A phenylalanine on one of the target's helices offered a hydrophobic foothold in a site otherwise rich in acidic side chains. That target was a DUF7716 domain-containing protein from Gammaproteobacteria, possibly just one domain of it, and the binder was a nanobody. All the structures and binding effects described here were computed, not measured.

Target sequence: MKLINVITDRSSLDESYTIYATTPWTKNSECVVEYEPDDGALPDAAKINGMKYFIEVFLLNEFVEGWLANSNVKPSDEEICQRVIYYAQNDA

Starting nanobody: QLQLVESGGGLVQAGGSLRLSCTASGSTHDMGWFRQGPGKEREFVAYIVVRRGSKYYADSVKGRFTISRDNAKNTLYLQMNSLKSEDTAVYYCAARPKEDRDKRVWGKGTRVTVSS

Here is the predicted structure of the unmutated complex.
Amino acid sequence: MKLINVITDRSSLDESYTIYATTPWTKNSECVVEYEPDDGALPDAAKINGMKYFIEVFLLNEFVEGWLANSNVKPSDEEICQRVIYYAQNDA
Amino acid sequence: QLQLVESGGGLVQAGGSLRLSCTASGSTHDMGWFRQGPGKEREFVAYIVVRRGSKYYADSVKGRFTISRDNAKNTLYLQMNSLKSEDTAVYYCAARPKEDRDKRVWGKGTRVTVSS
């Protein structure tokens, strides 16, 4: 899955999921969306593919909702994706 | 290794209040509270990103619960007001170490029981 597609379709995701993505993070990063393992480590699919923790779905939804609430202009999917990547990179 | 120690759980009547605490043994990127009710999956309750101070709440607790942190003590708090029977759960503190965001660390949990 590409990161931009997962972020664009975020409303279809279980909020209990976590997004893991290949670094450096771009809109085209490969990602997986899974429950975090009970021990808090990376899931096997992320490890096998060299992916890092990106963001929990519940944080993604709350962050984007807050950002959109302050704008009269609807951002594009690419703008939303880039803003989320910036949030994740810069210690949200 | 980062360690988390929760306290403050107990038995309380509906409409009452409790304050949970979680002390971290080291620096954290983020900290939060999750809970697991009987026969249910663990669910998000409240979360704080330490550096920015950004706070997030599950819809079910907004307006009733307040998350806060004492930076000097590395201690996370959850003030729980207007408690309901559906808030009955084991509450877990969780954090990601500042130096390794690929590993979330969990506390052992503290039990909260809300009686009618």

Residues are numbered sequentially along each chain, not by an antibody scheme. In the starting model, the nanobody's Phe34 and Phe44 rested against that phenylalanine, Phe58, while several of its arginines reached toward the target's Glu36, Glu56 and Asp91. Each design made one substitution in the baseline, meaning the best design up to that point.

The first design was R96V. The nanobody's Arg96 formed salt bridges with the target's Glu36 and Glu56 and lay against its Tyr53. The predicted affinity with R96V trailed that of the baseline. The variant could not be placed reliably on the target, plausibly because a short, uncharged valine cannot pair with either glutamate.

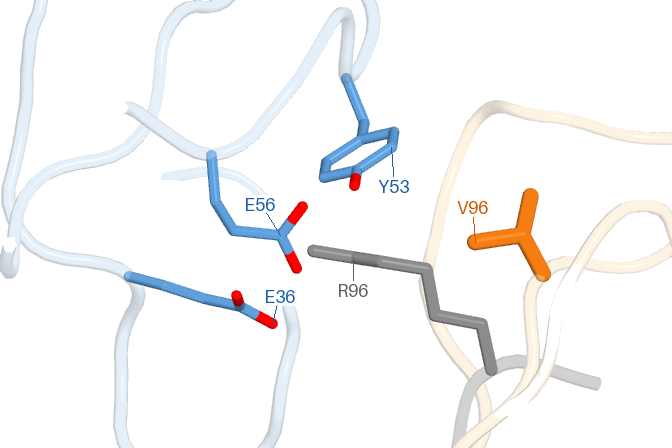
R96V, with the old side chain in gray, the new one in orange, and the target's Glu36, Tyr53 and Glu56 in blue. The close-ups each come from a single predicted structure, whose polar contacts are dashed; the discussion ignores those that don't recur across predictions.

R101I replaced a binder arginine that made a salt bridge with the target's Asp91. Introduced into this binder, it was a neutral change for predicted binding, and the baseline stood. Isoleucine only grazed the target's Tyr53, but the binder's Arg52 left the target's Ala92 to pair with Asp91, which may have made up for the loss.

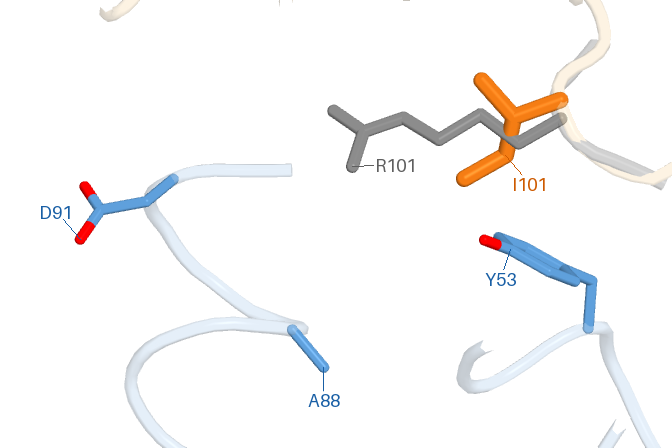
R101I beside the target's Tyr53, Ala88 and Asp91.

D102W altered a binder aspartate that touched the target's Leu42, formed a salt bridge with its Lys52 and hydrogen-bonded to its Tyr53 backbone. With this variant, interaction with the target was predicted to be disfavoured. No dependable bound structure emerged. Tryptophan is bulky and uncharged, so it probably could not reproduce either polar contact.

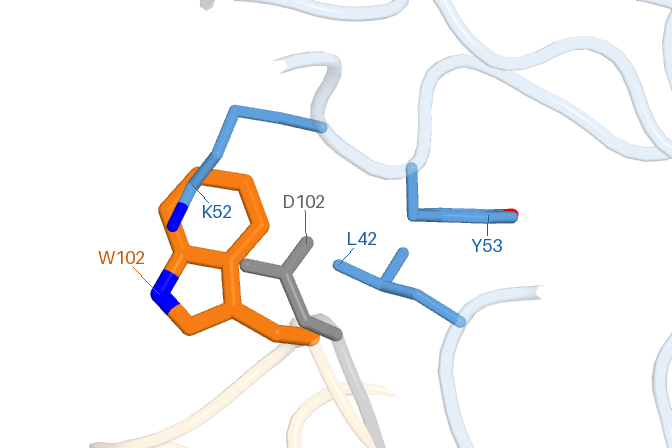
D102W laid onto the baseline's pose, with the target's Leu42, Lys52 and Tyr53.

Next came K103T, at a binder lysine that hydrogen-bonded to the backbone of the target's Asp39 and leaned on its Ala41. The computation marked this as probably a neutral change, and it was not kept. Threonine just brushed the target's Gly40, suggesting that the lysine's contacts with this loop contributed little.

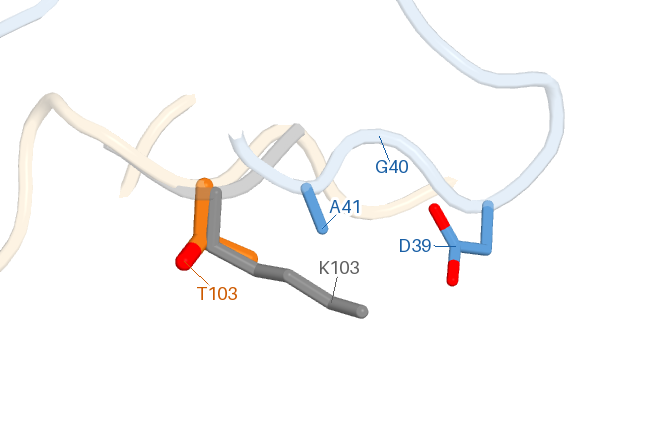
K103T near the target's Asp39, Gly40 and Ala41.

D102M returned to the binder aspartate that engaged the target's Leu42, Lys52 and Tyr53. The predicted verdict was a loss, and the modelling did not settle on a binding arrangement. Methionine is slimmer and more flexible than tryptophan, so the missing carboxylate looked a better explanation than bulk alone.

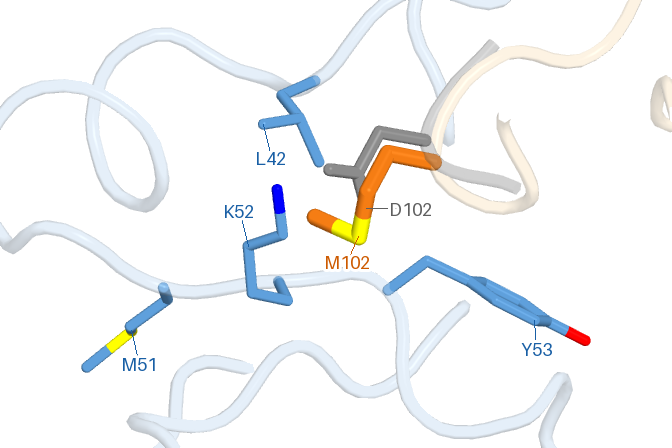
D102M superimposed on the baseline's pose, with the target's Leu42, Met51, Lys52 and Tyr53.

D30S changed a binder aspartate that had no lasting contact with the target. The predicted affinity it conferred far exceeded that of the baseline, and this design became the new baseline. Serine made no lasting contact either, so contacts did not explain the gain. One possibility is that removing a negative charge eased long-range repulsion from an acidic target, and another is that serine better suited the binder loop's shape.

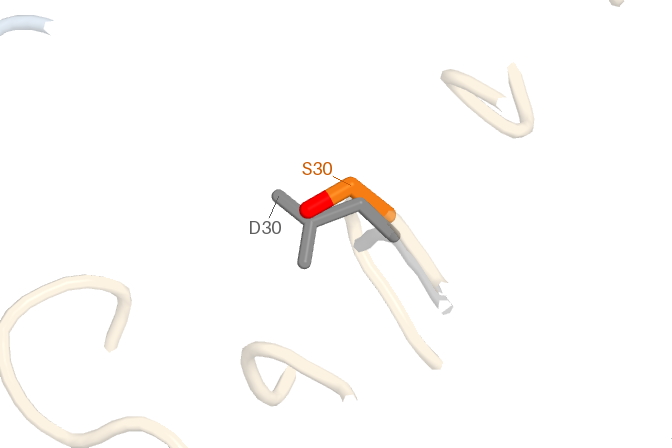
D30S, with no target residue close enough to be drawn.

With Ser30 in place, D102Y put an aromatic ring where the binder's aspartate had met the target's Leu42, Lys52 and Tyr53 backbone. In this binder, it was a large setback for predicted binding. Tyrosine lay against the target's Trp25, Lys52 and Tyr53, but the salt bridge and backbone hydrogen bond were gone. The new packing apparently could not replace them.

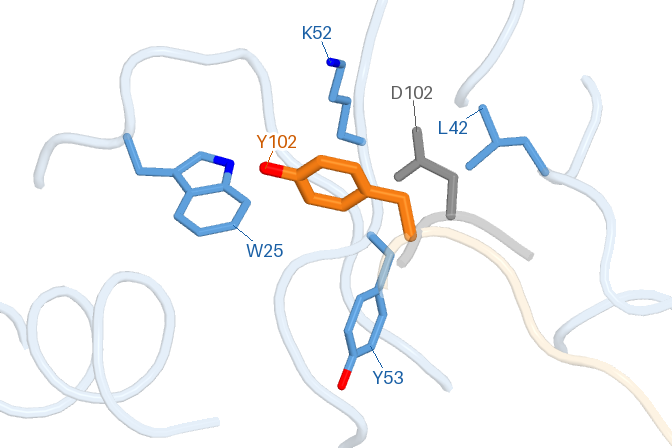
D102Y among the target's Trp25, Leu42, Lys52 and Tyr53.

R101K exchanged one positive side chain for another at the binder position paired with the target's Asp91. Interaction with the target was expected to be essentially unaffected, and arginine stayed. Lysine made only glancing contact with the target's Tyr53, Ala88 and Asp91. As with isoleucine, this implied that the salt bridge from position 101 was dispensable.

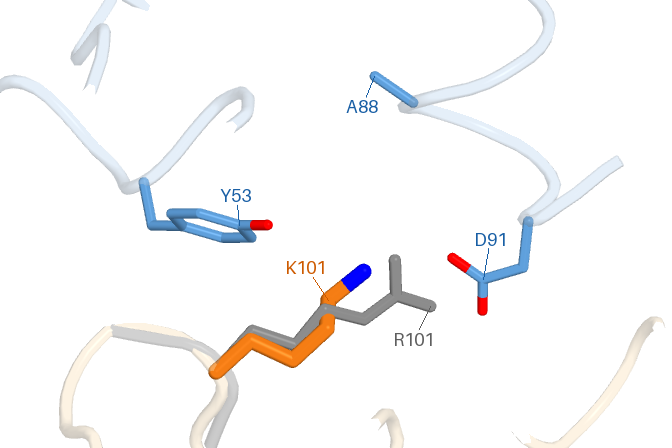
R101K with the target's Tyr53, Ala88 and Asp91.

Y47P replaced a binder tyrosine that sat against the target's Phe58 and Leu59. By prediction, this design was probably a worse binder than the baseline. Proline kept the Phe58 contact but lost Leu59, and the binder's Phe34 also came away from Phe58 as its Ala58 moved in. Poorer coverage of the hydrophobic patch may have been responsible, though proline can also distort a strand.

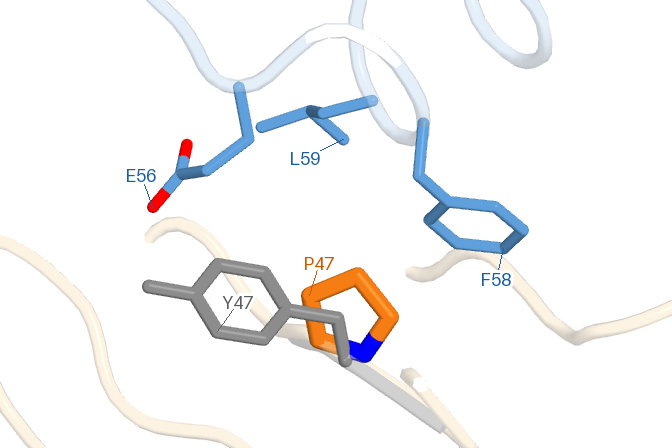
Y47P facing the target's Glu56, Phe58 and Leu59.

In R51L, the outgoing binder arginine hydrogen-bonded to the backbone of the target's Asn90 and rested on its Asp91. The computed verdict was neutral, leaving the baseline as it was. Leucine scarcely reached Asp91, while the binder's Arg52 gained contact there and perhaps compensated.

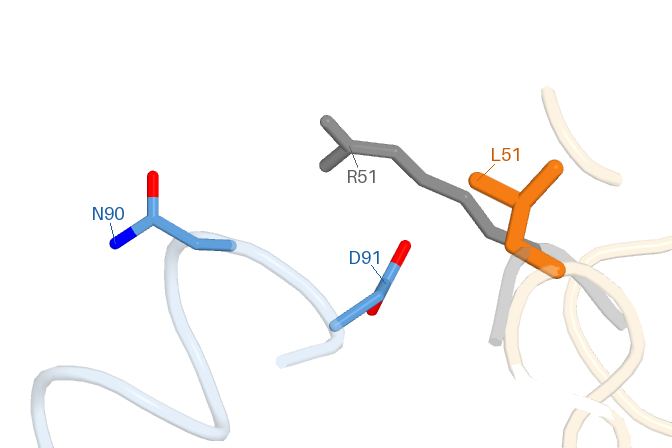
R51L next to the target's Asn90 and Asp91.

K103L changed a binder lysine that, in this baseline, only skimmed the target's Asp39, Gly40 and Ala41. Its modelled affinity exceeded the baseline's, so D30S+K103L was carried forward. Leucine touched the same loop just as lightly, offering no local explanation. Elsewhere, the binder's His29 and Val49 gained contact with the target's Ala92, and its Arg52 replaced His29 and Arg51 against the target's Asp91. A small shift in seating may have helped. Losing the charge was unlikely to be the whole reason, since threonine had been neutral in the earlier baseline.

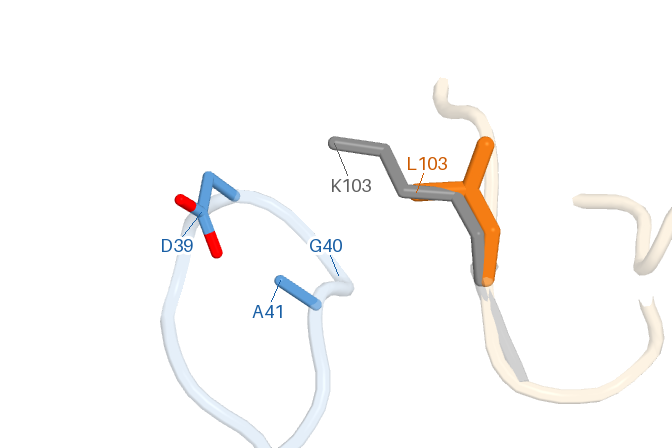
K103L alongside the target's Asp39, Gly40 and Ala41.

R104V replaced a binder arginine that bridged the target's Glu36 and Glu56 and shared a backbone-to-backbone hydrogen bond with its Gly40. Introduced here, it was a setback for computed binding. The backbone bond survived, but both salt bridges disappeared, and the binder's Tyr47 and Tyr56 lost contacts too. New contacts from the binder's Arg42 to the target's Tyr35 and Glu36 seemingly did not offset the lost charge pairing.

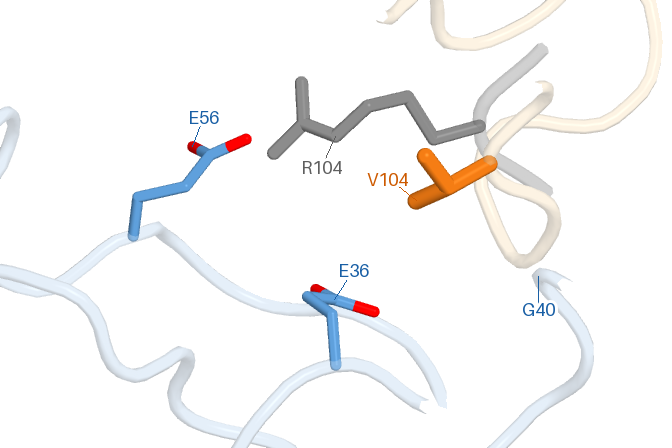
R104V with the target's Glu36, Gly40 and Glu56.

R52K shortened a binder side chain that now lay against the target's Asp91 and formed a salt bridge with it. Under this variant, the predicted interaction was about the same, and the baseline held. Lysine kept the contact without the salt bridge, which the binder's Arg51 took over. Neighbouring arginines seemed able to cover for one another here.

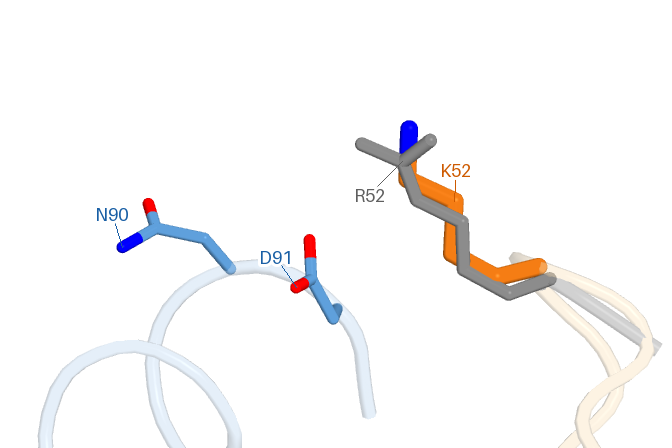
R52K close to the target's Asn90 and Asp91.

R96Y placed tyrosine where the binder's arginine paired with the target's Glu36 and Glu56 and touched its Tyr53. The prediction flagged it as probably a much worse binder, and no trustworthy complex was found. A large side chain with a hydroxyl group was apparently no replacement for a positive charge.

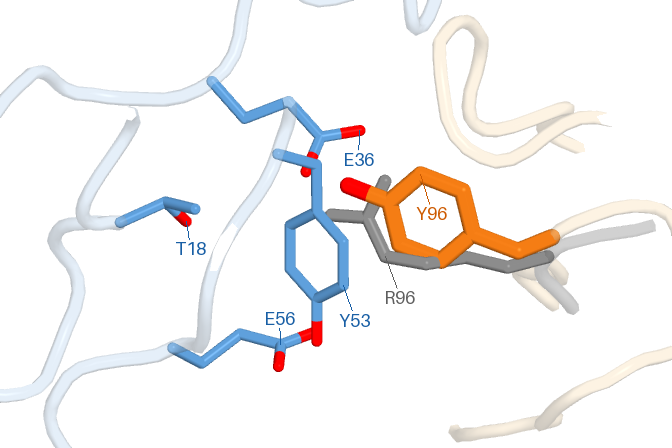
R96Y amid the target's Thr18, Glu36, Tyr53 and Glu56.

Y56A trimmed a binder tyrosine that contacted the target's Leu59, Glu62 and Phe63 and hydrogen-bonded to its Tyr87. The predicted verdict was a gain, and Y56A joined the baseline. Alanine sat against the target's Phe58 and Glu62, and the binder's Asp59 was no longer close to the like-charged Glu62. The binder's Arg42 and His29 also gained hydrogen bonds to the target's backbone at Asp38 and Ala92, respectively. Removing the ring may have let the two surfaces settle together more comfortably.

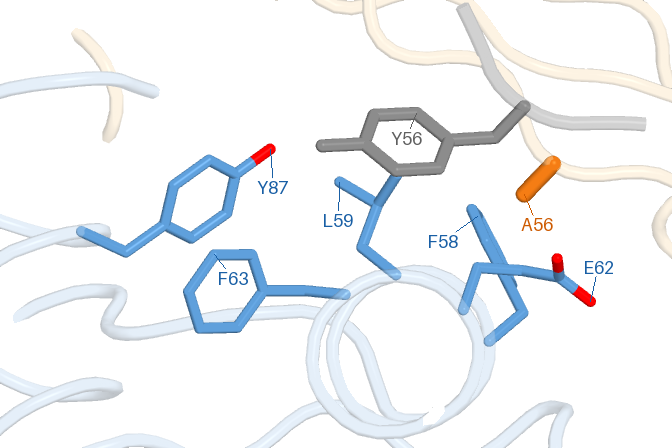
Y56A opposite the target's Phe58, Leu59, Glu62, Phe63 and Tyr87.

R96S put a small polar residue in place of the binder arginine spanning the target's Glu36, Tyr53 and Glu56. The expected affinity trailed far behind the baseline's, and the binder's position on the target was left uncertain. Serine, valine and tyrosine differ in size and polarity, so their shared lack of positive charge was the likeliest cause.

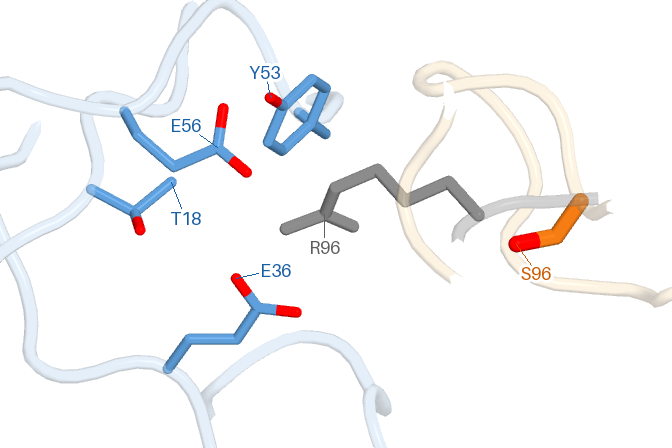
R96S with the target's Thr18, Glu36, Tyr53 and Glu56.

The best design overall was D30S+Y56A+K103L. It was predicted to bind far better than the starting nanobody, and its interface was modelled with confidence.

Final sequence: QLQLVESGGGLVQAGGSLRLSCTASGSTHSMGWFRQGPGKEREFVAYIVVRRGSKAYADSVKGRFTISRDNAKNTLYLQMNSLKSEDTAVYYCAARPKEDRDLRVWGKGTRVTVSS

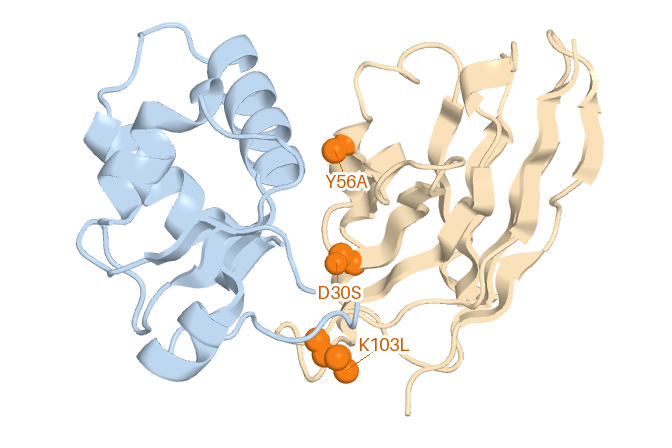
The whole final complex, with the target in pale blue, the binder in pale orange and the side chains that differ from the start as orange spheres.

Against this target, the predictions favoured a binder that matched specific charges. They called for arginines at binder positions 96 and 104, facing the target's Glu36 and Glu56, and an aspartate at 102 to meet its Lys52 and Tyr53 backbone. Every uncharged replacement tried at these positions lowered predicted binding. The target's Phe58 and Leu59 were covered by the binder's aromatic Phe34, Phe44 and Tyr47. Only Tyr47 was varied, and proline was disfavoured there.

The predictions were more forgiving around the target's Asp91, where the binder's Arg51, Arg52 and Arg101 could each be replaced singly with little effect. At the remaining binder positions tested, they preferred serine to aspartate at 30, a small alanine to tyrosine at 56, and leucine to lysine at 103. Above all, they favoured keeping the charged contacts at 96, 102 and 104 intact, and argued against trading them for hydrophobic or aromatic packing.